The target was a DUF5667 domain-containing protein from Candidatus Levybacteria.

Target sequence: MNDISKKLASIEKVISAIKGNMATKDDIKNMATKQDLKTMATKDDIKGMATKQDLKAMATKKDLKSLESKILDRMEESQMEIIAAVDKHKADKESIIVLEKRVERLEDNAGLPPYADQ

Starting minibinder: GPQEVLAKAKKWLDENEEAIDEILELNSKAQKKAKKIHELIETLESVEDTEEILKLAEEIEGESEELEELFAKAGKLHAKIQKALS

Every structure and binding effect described here was predicted by computation, and none was measured.

Round 1 made the substitution N27→H in the binder's first helix, which was predicted to boost binding. The asparagine had hydrogen-bonded to target S78 and rested against I82. Histidine kept both interactions and also reached target I11 and M75, while binder Q31 gained a hydrogen bond to the backbone of I11 and binder H78 met target I82. The ring probably helped by covering more of this largely nonpolar patch. This design became the incumbent.

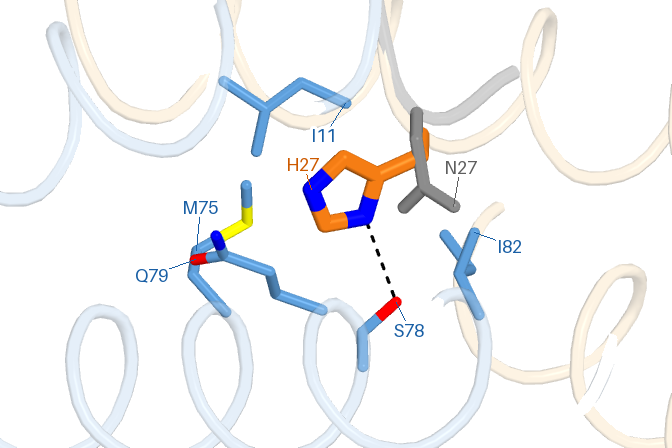
N27→H beside target I11, M75, S78 and I82, with the old side chain gray, the new one orange and target residues blue. Dashes in these pictures mark polar contacts in a single prediction; the text follows the consensus of the predictions, so the two can differ.

Round 2 tried Q3→M/H27→L/E61→D/L85→K, and it ranked lower. Binder M3 lay against target V103 and Y115 but lacked the glutamine's hydrogen bond to E107. Binder L27 still touched target S78 and I82, but gave up the hydrogen bond and the reach to I11 and M75. In the binder's second helix, D61 made no lasting contact, and near its end K85 leaned on target K88. The losses at positions 3 and 27 were plausible causes, though neither was isolated.

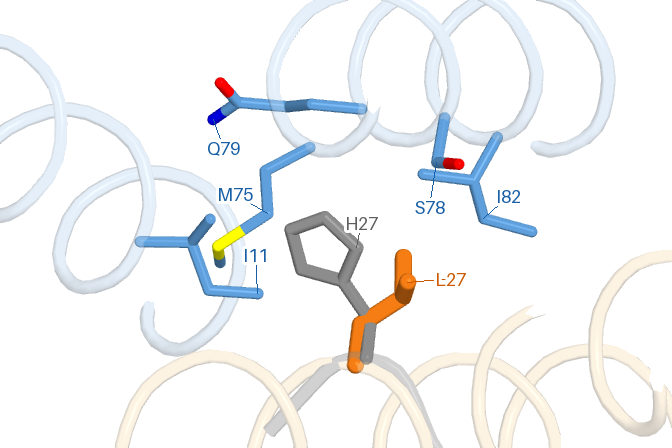
H27→L with target I11, M75, S78 and I82.

In round 3, Q31→M left predicted binding about the same. Methionine traded the glutamine's contacts with target I11, including the backbone hydrogen bond, for contact with I15, and stayed against V14 and M75. The exchange was apparently even, and the incumbent kept Q31.

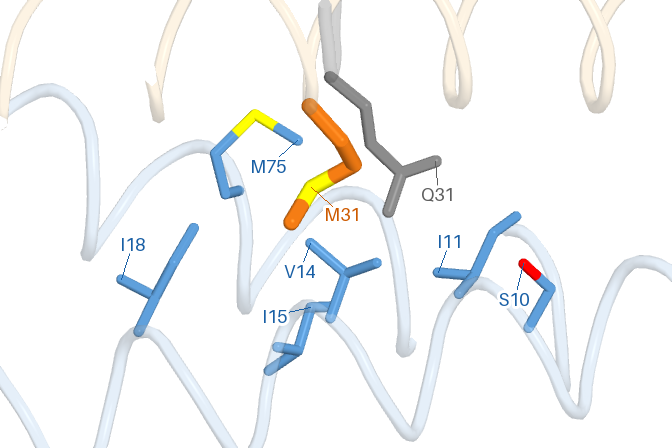
Q31→M among target I11, V14, I15 and M75.

Round 4 combined L13→W/E45→D/S64→A/A74→M for a predicted gain. In the first helix, W13 covered the same target residues as leucine (H89, D92, K93 and I96) and added hydrogen bonds to H89, including its backbone. Binder E17 also met H89, while N16 lost its hold there. Binder D45 formed a salt bridge with target K65, which the glutamate had only grazed in the incumbent. In the second helix, A64 settled against target L67, and M74 brushed target S78.

Tryptophan offers both a broad face and a hydrogen bond donor, which would suit such a mixed polar and nonpolar site, but the credit belonged to the set. All four substitutions were carried forward.

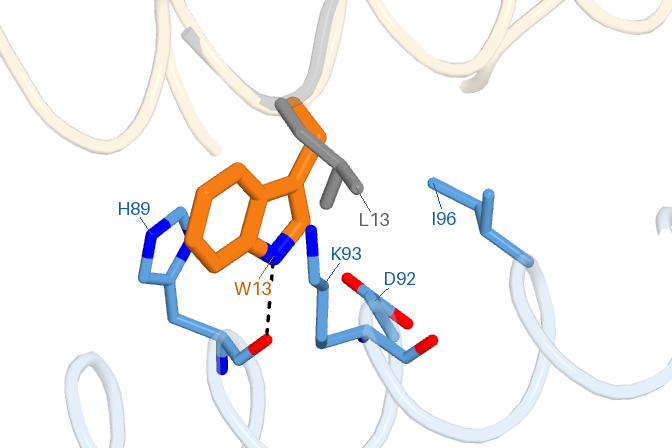
L13→W against target H89, D92, K93 and I96, with the old binder laid onto the new pose.

N16→K, in round 5, made no appreciable difference to the ranking. The asparagine had only skimmed target H89. Lysine lay against it and formed a salt bridge with D92, but also came close to the positive target K88. Attraction and repulsion may have cancelled, and N16 stayed.

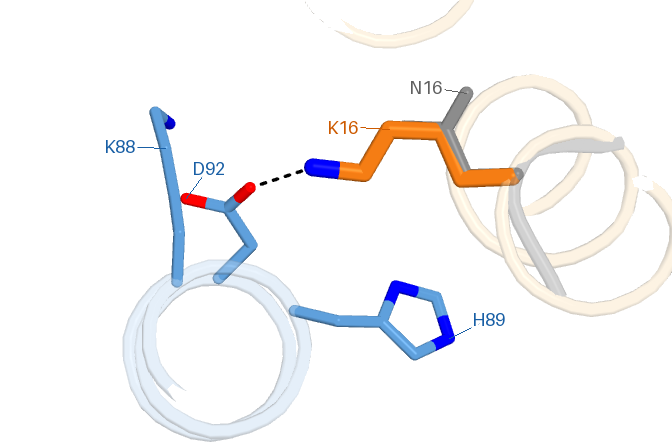
N16→K near target K88, H89 and D92.

Round 6 brought W13→K/H27→D/A64→S/M74→A, which was predicted to diminish binding. The pose shifted. Binder K13 retained target K93 and I96 but lost H89 and D92, and D27 held only target I82. Binder S64 made just glancing contacts, and A74 had none that persisted. Binder N16 recovered its hydrogen bond to target H89, but that was not enough. Removing both rings from the first helix was a likely cause, although the two reversions could have contributed.

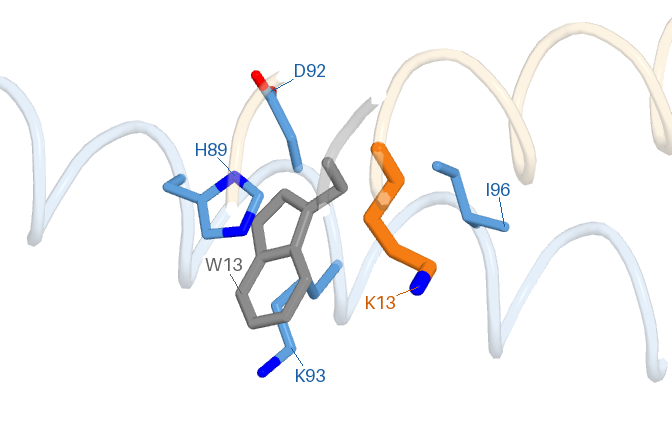
W13→K with target H89, D92, K93 and I96.

A predicted loss followed from Q3→E/W13→A/N16→Q/Q31→K in round 7. Binder E3 placed a negative charge beside target E107, where glutamine had made a hydrogen bond, and no longer rested on V103 or Y115. Binder A13 was too short to do more than graze the tryptophan's site. Binder Q16 hydrogen-bonded to target H89 and D92, and K31 kept the contact with target M75. Charge repulsion and the vacated site probably outweighed the new bonds.

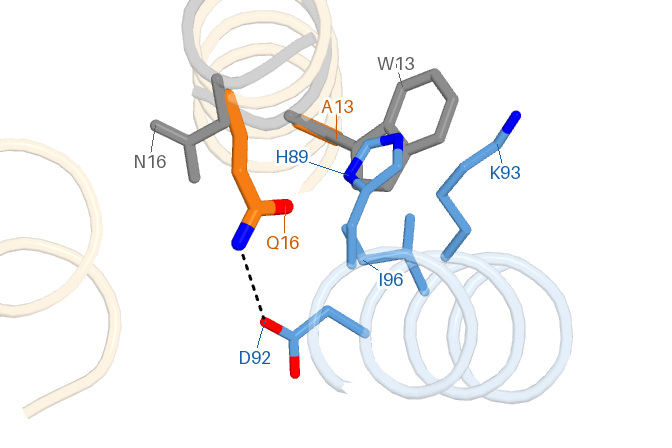
W13→A and N16→Q beside target H89, D92, K93 and I96.

With E42→K in round 8, the ranking held steady. Neither side chain engaged the target from this spot in the first helix, which presumably explained why even a charge reversal mattered so little. It was not kept.

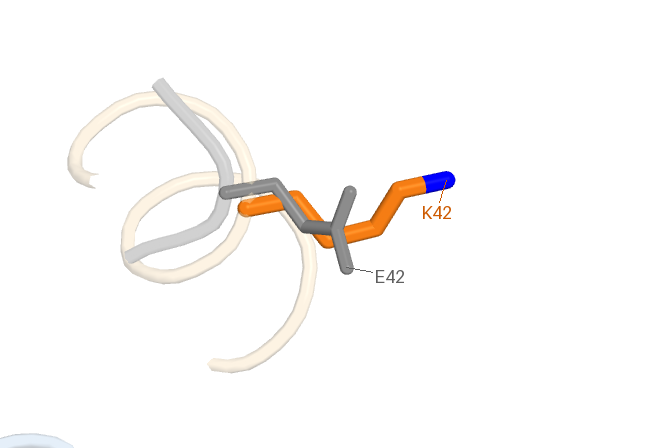
E42→K, with no target residue close enough to draw.

Round 9 tested V47→L/E61→V/A64→P/F71→Y and ranked below the incumbent. In the binder's connecting loop, L47 preserved the backbone hydrogen bond to target K61. Binder Y71 kept target R74 and M75, adding S78 and a hydrogen bond to the M75 backbone. In a shifted pose, binder V61 met target E12, P64 touched target L8 and L67, and binder A30 left target M75. The mostly added contacts did not explain the result. Proline lacks the backbone NH that a helix needs, so P64 may have strained the second helix.

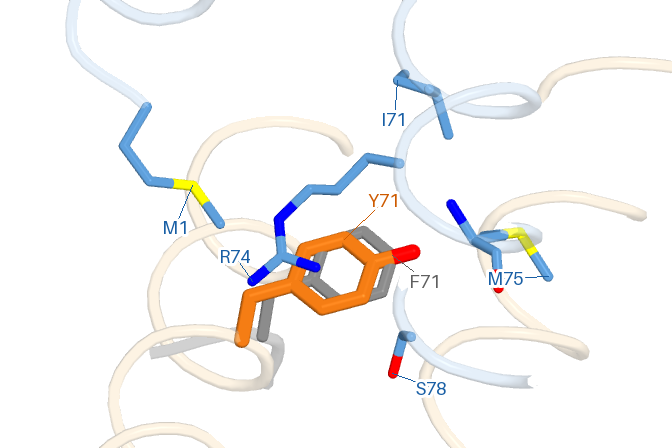
F71→Y near target I71, R74, M75 and S78.

Round 10, D21→N, gave neither a predicted gain nor a loss. This first-helix position had no lasting contact with the target, charged or neutral, and the aspartate remained.

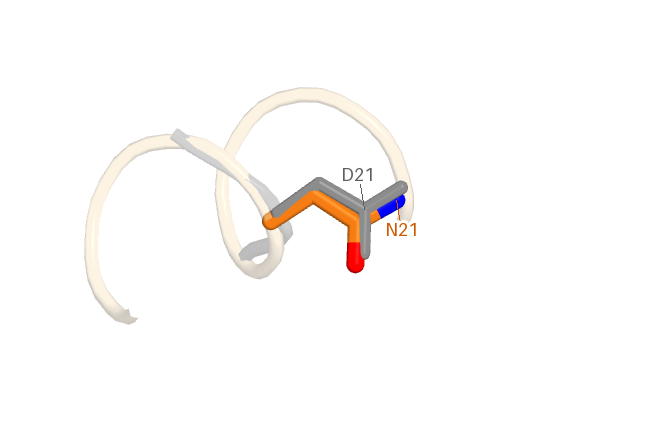
D21→N, with no target residue within drawing range.

V5→I ranked level with the incumbent in round 11. The extra methylene near the binder's N terminus found nothing on the target to touch, just as valine had not, and it was dropped.

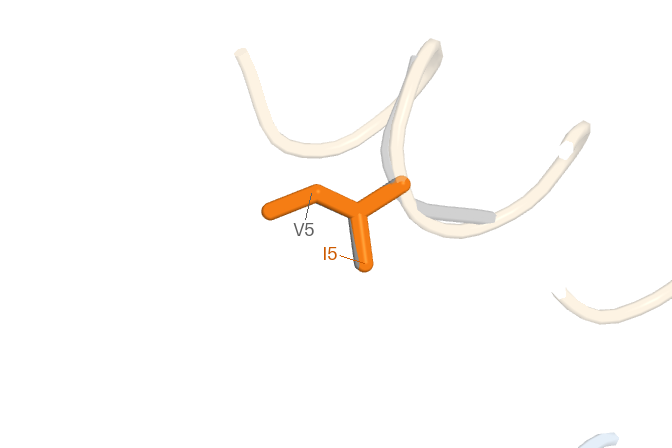
V5→I, with no target residue near enough to show.

In round 12, Q3→R/L24→M/E65→Q/Q82→M left the prediction essentially unchanged. Binder R3 turned the hydrogen bond with target E107 into a salt bridge while keeping V103 and Y115. Binder M24 sat more fully against target I82, M82 reached target A85 and K88, and Q65 brushed target L8 and E12. The pose moved, however, and among other changes binder T50 lost target Q53 and binder H78 lost target I82. The gains may have been offset, and the incumbent stood.

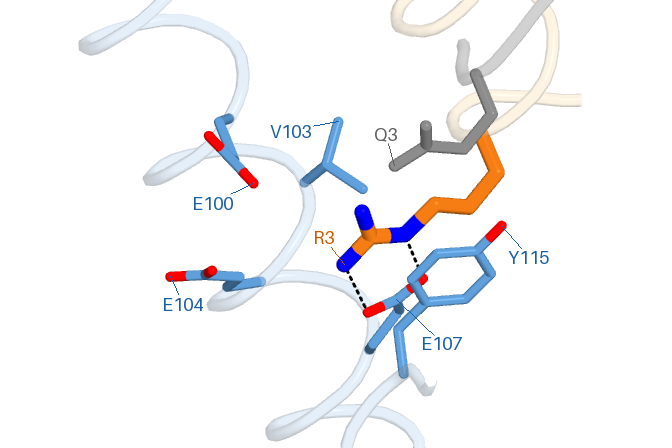
Q3→R among target E100, V103, E107 and Y115.

Round 13 introduced N16→H/L44→Q/L54→Y/E61→Y and ranked about the same. Binder H16 hydrogen-bonded to target H89 and touched A85. The tyrosines brought idle second-helix positions into play, Y54 against target L64 and L67, and Y61 against target I71. Binder Q44, though, lost the leucine's backbone hydrogen bond to target K61 and its snug fit with K61 and L64. The pose also shifted, and binder H27 lost its bond to target S78. The interface seemed rearranged more than improved, and nothing was retained.

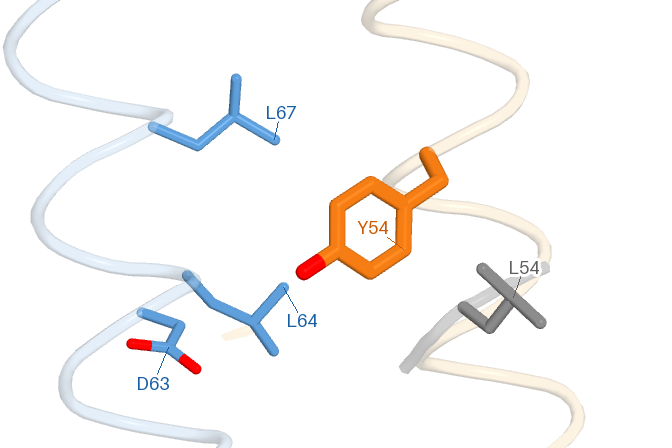
L54→Y beside target D63, L64 and L67.

E58→D, in round 14, was predicted to be neutral. Neither acid made a persistent contact from this second-helix position. Binder T50 lost its hydrogen bond to target D54 at no evident cost, and the incumbent kept E58.

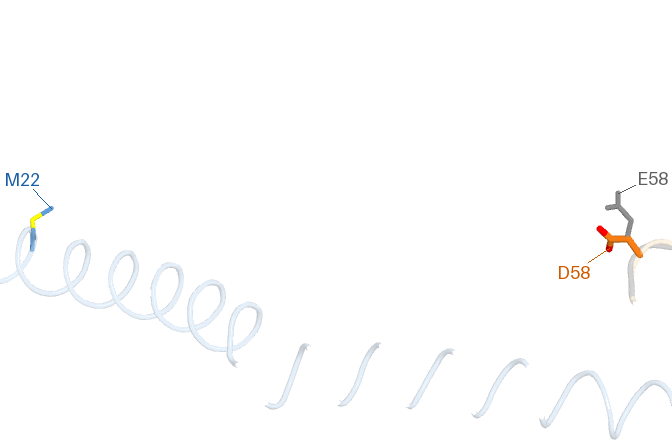
E58→D with target M22.

Round 15 made K10→F/H27→F/D45→E/L54→I, with no real change in rank. Binder F10 exchanged the salt bridge to target E100 for contact with I96 and E100. Binder E45 still paired with target K65, and I54 reached target I18 and K19. Binder F27 could not hydrogen-bond to target S78, but covered M75, S78, Q79 and I82. That suggested a ring mattered more here than the bond, although the other substitutions could have masked a cost. The set was not adopted.

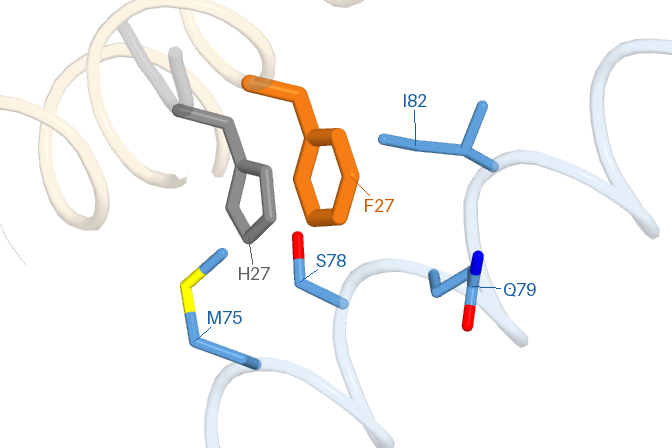
H27→F against target M75, S78, Q79 and I82.

Round 16 was the reversion H27→N, which was predicted to diminish binding. Asparagine touched only target I82, losing M75 and the hydrogen bond to S78. Binder N16 regained its bond to target H89 without making up the difference. As a lone substitution, this showed that the predicted advantage of histidine persisted alongside the round 4 changes, so H27 stayed.

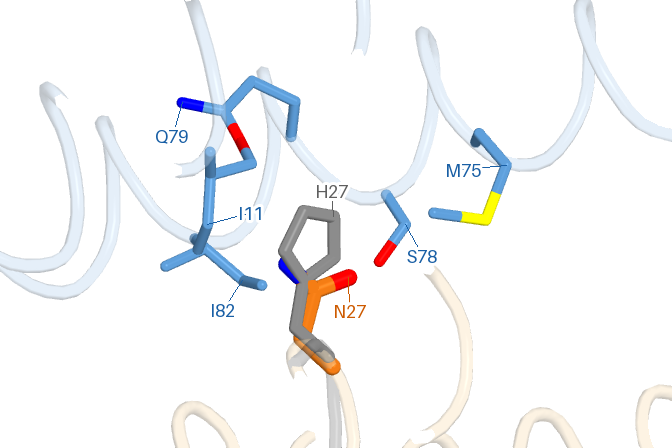
H27→N with target I11, M75, S78 and I82.

In round 17, A72→G ranked alongside the incumbent. Neither residue engaged the target. Glycine generally makes a helix less stable, but no penalty showed here, and the alanine was kept.

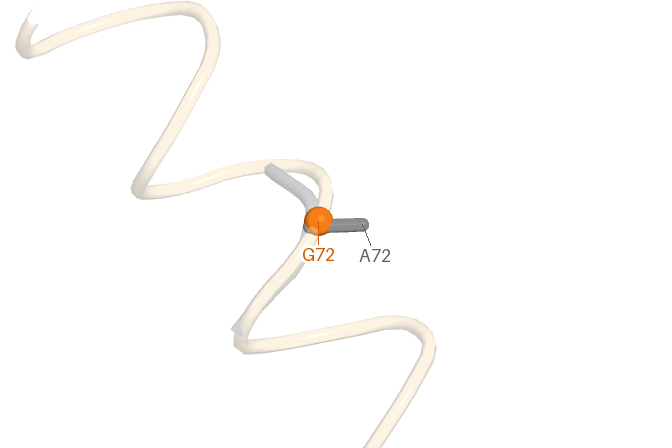
A72→G, with no target residue close enough to draw.

The best design overall was the one from round 4, carrying L13→W/N27→H/E45→D/S64→A/A74→M. It ranked far higher than the start, and its interface was predicted with confidence.

Final minibinder: GPQEVLAKAKKWWDENEEAIDEILELHSKAQKKAKKIHELIETLDSVEDTEEILKLAEEIEGEAEELEELFAKMGKLHAKIQKALS

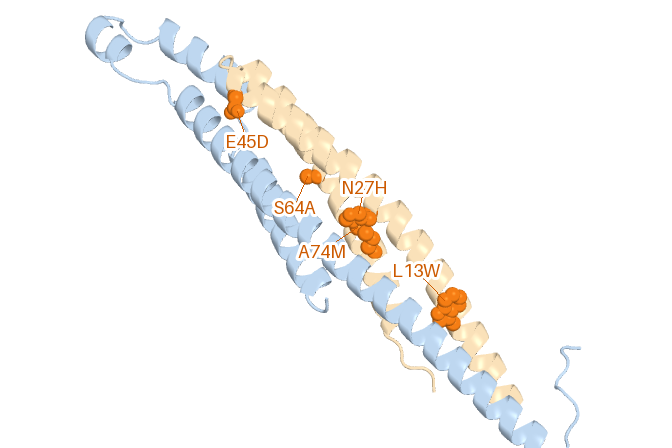
The final complex, with the target pale blue, the binder pale orange and the side chains that differ from the start as orange spheres.

The predictions favored a binder that lay along the target's long helical surface, with rings at two sites in its first helix. The best evidence was for histidine at binder position 27, spanning target M75, S78 and I82. Phenylalanine was tolerated there in combination, whereas asparagine ranked lower and leucine and aspartate appeared only in losing sets. At position 13, tryptophan covered target H89, D92, K93 and I96 and hydrogen-bonded to H89, though it was never tested alone.

Nonpolar side chains carried much of the remaining modelled interface: binder I23 on target I82, I37 and L67 on target I71, L44 and I60 on target L64, A64 on target L67, and F71 on target R74 and M75. The favored polar partners were glutamine or arginine at binder position 3 for target E107, and an acid at 45 for target K65. Binder K10 paired with target E100, but appeared replaceable.

The choices to avoid, all inferred from combined substitutions, were an acid facing target E107, alanine or lysine in place of binder W13, and proline within the second helix. Single substitutions at binder positions 5, 21, 42, 58 and 72, which did not engage the target, brought no predicted benefit.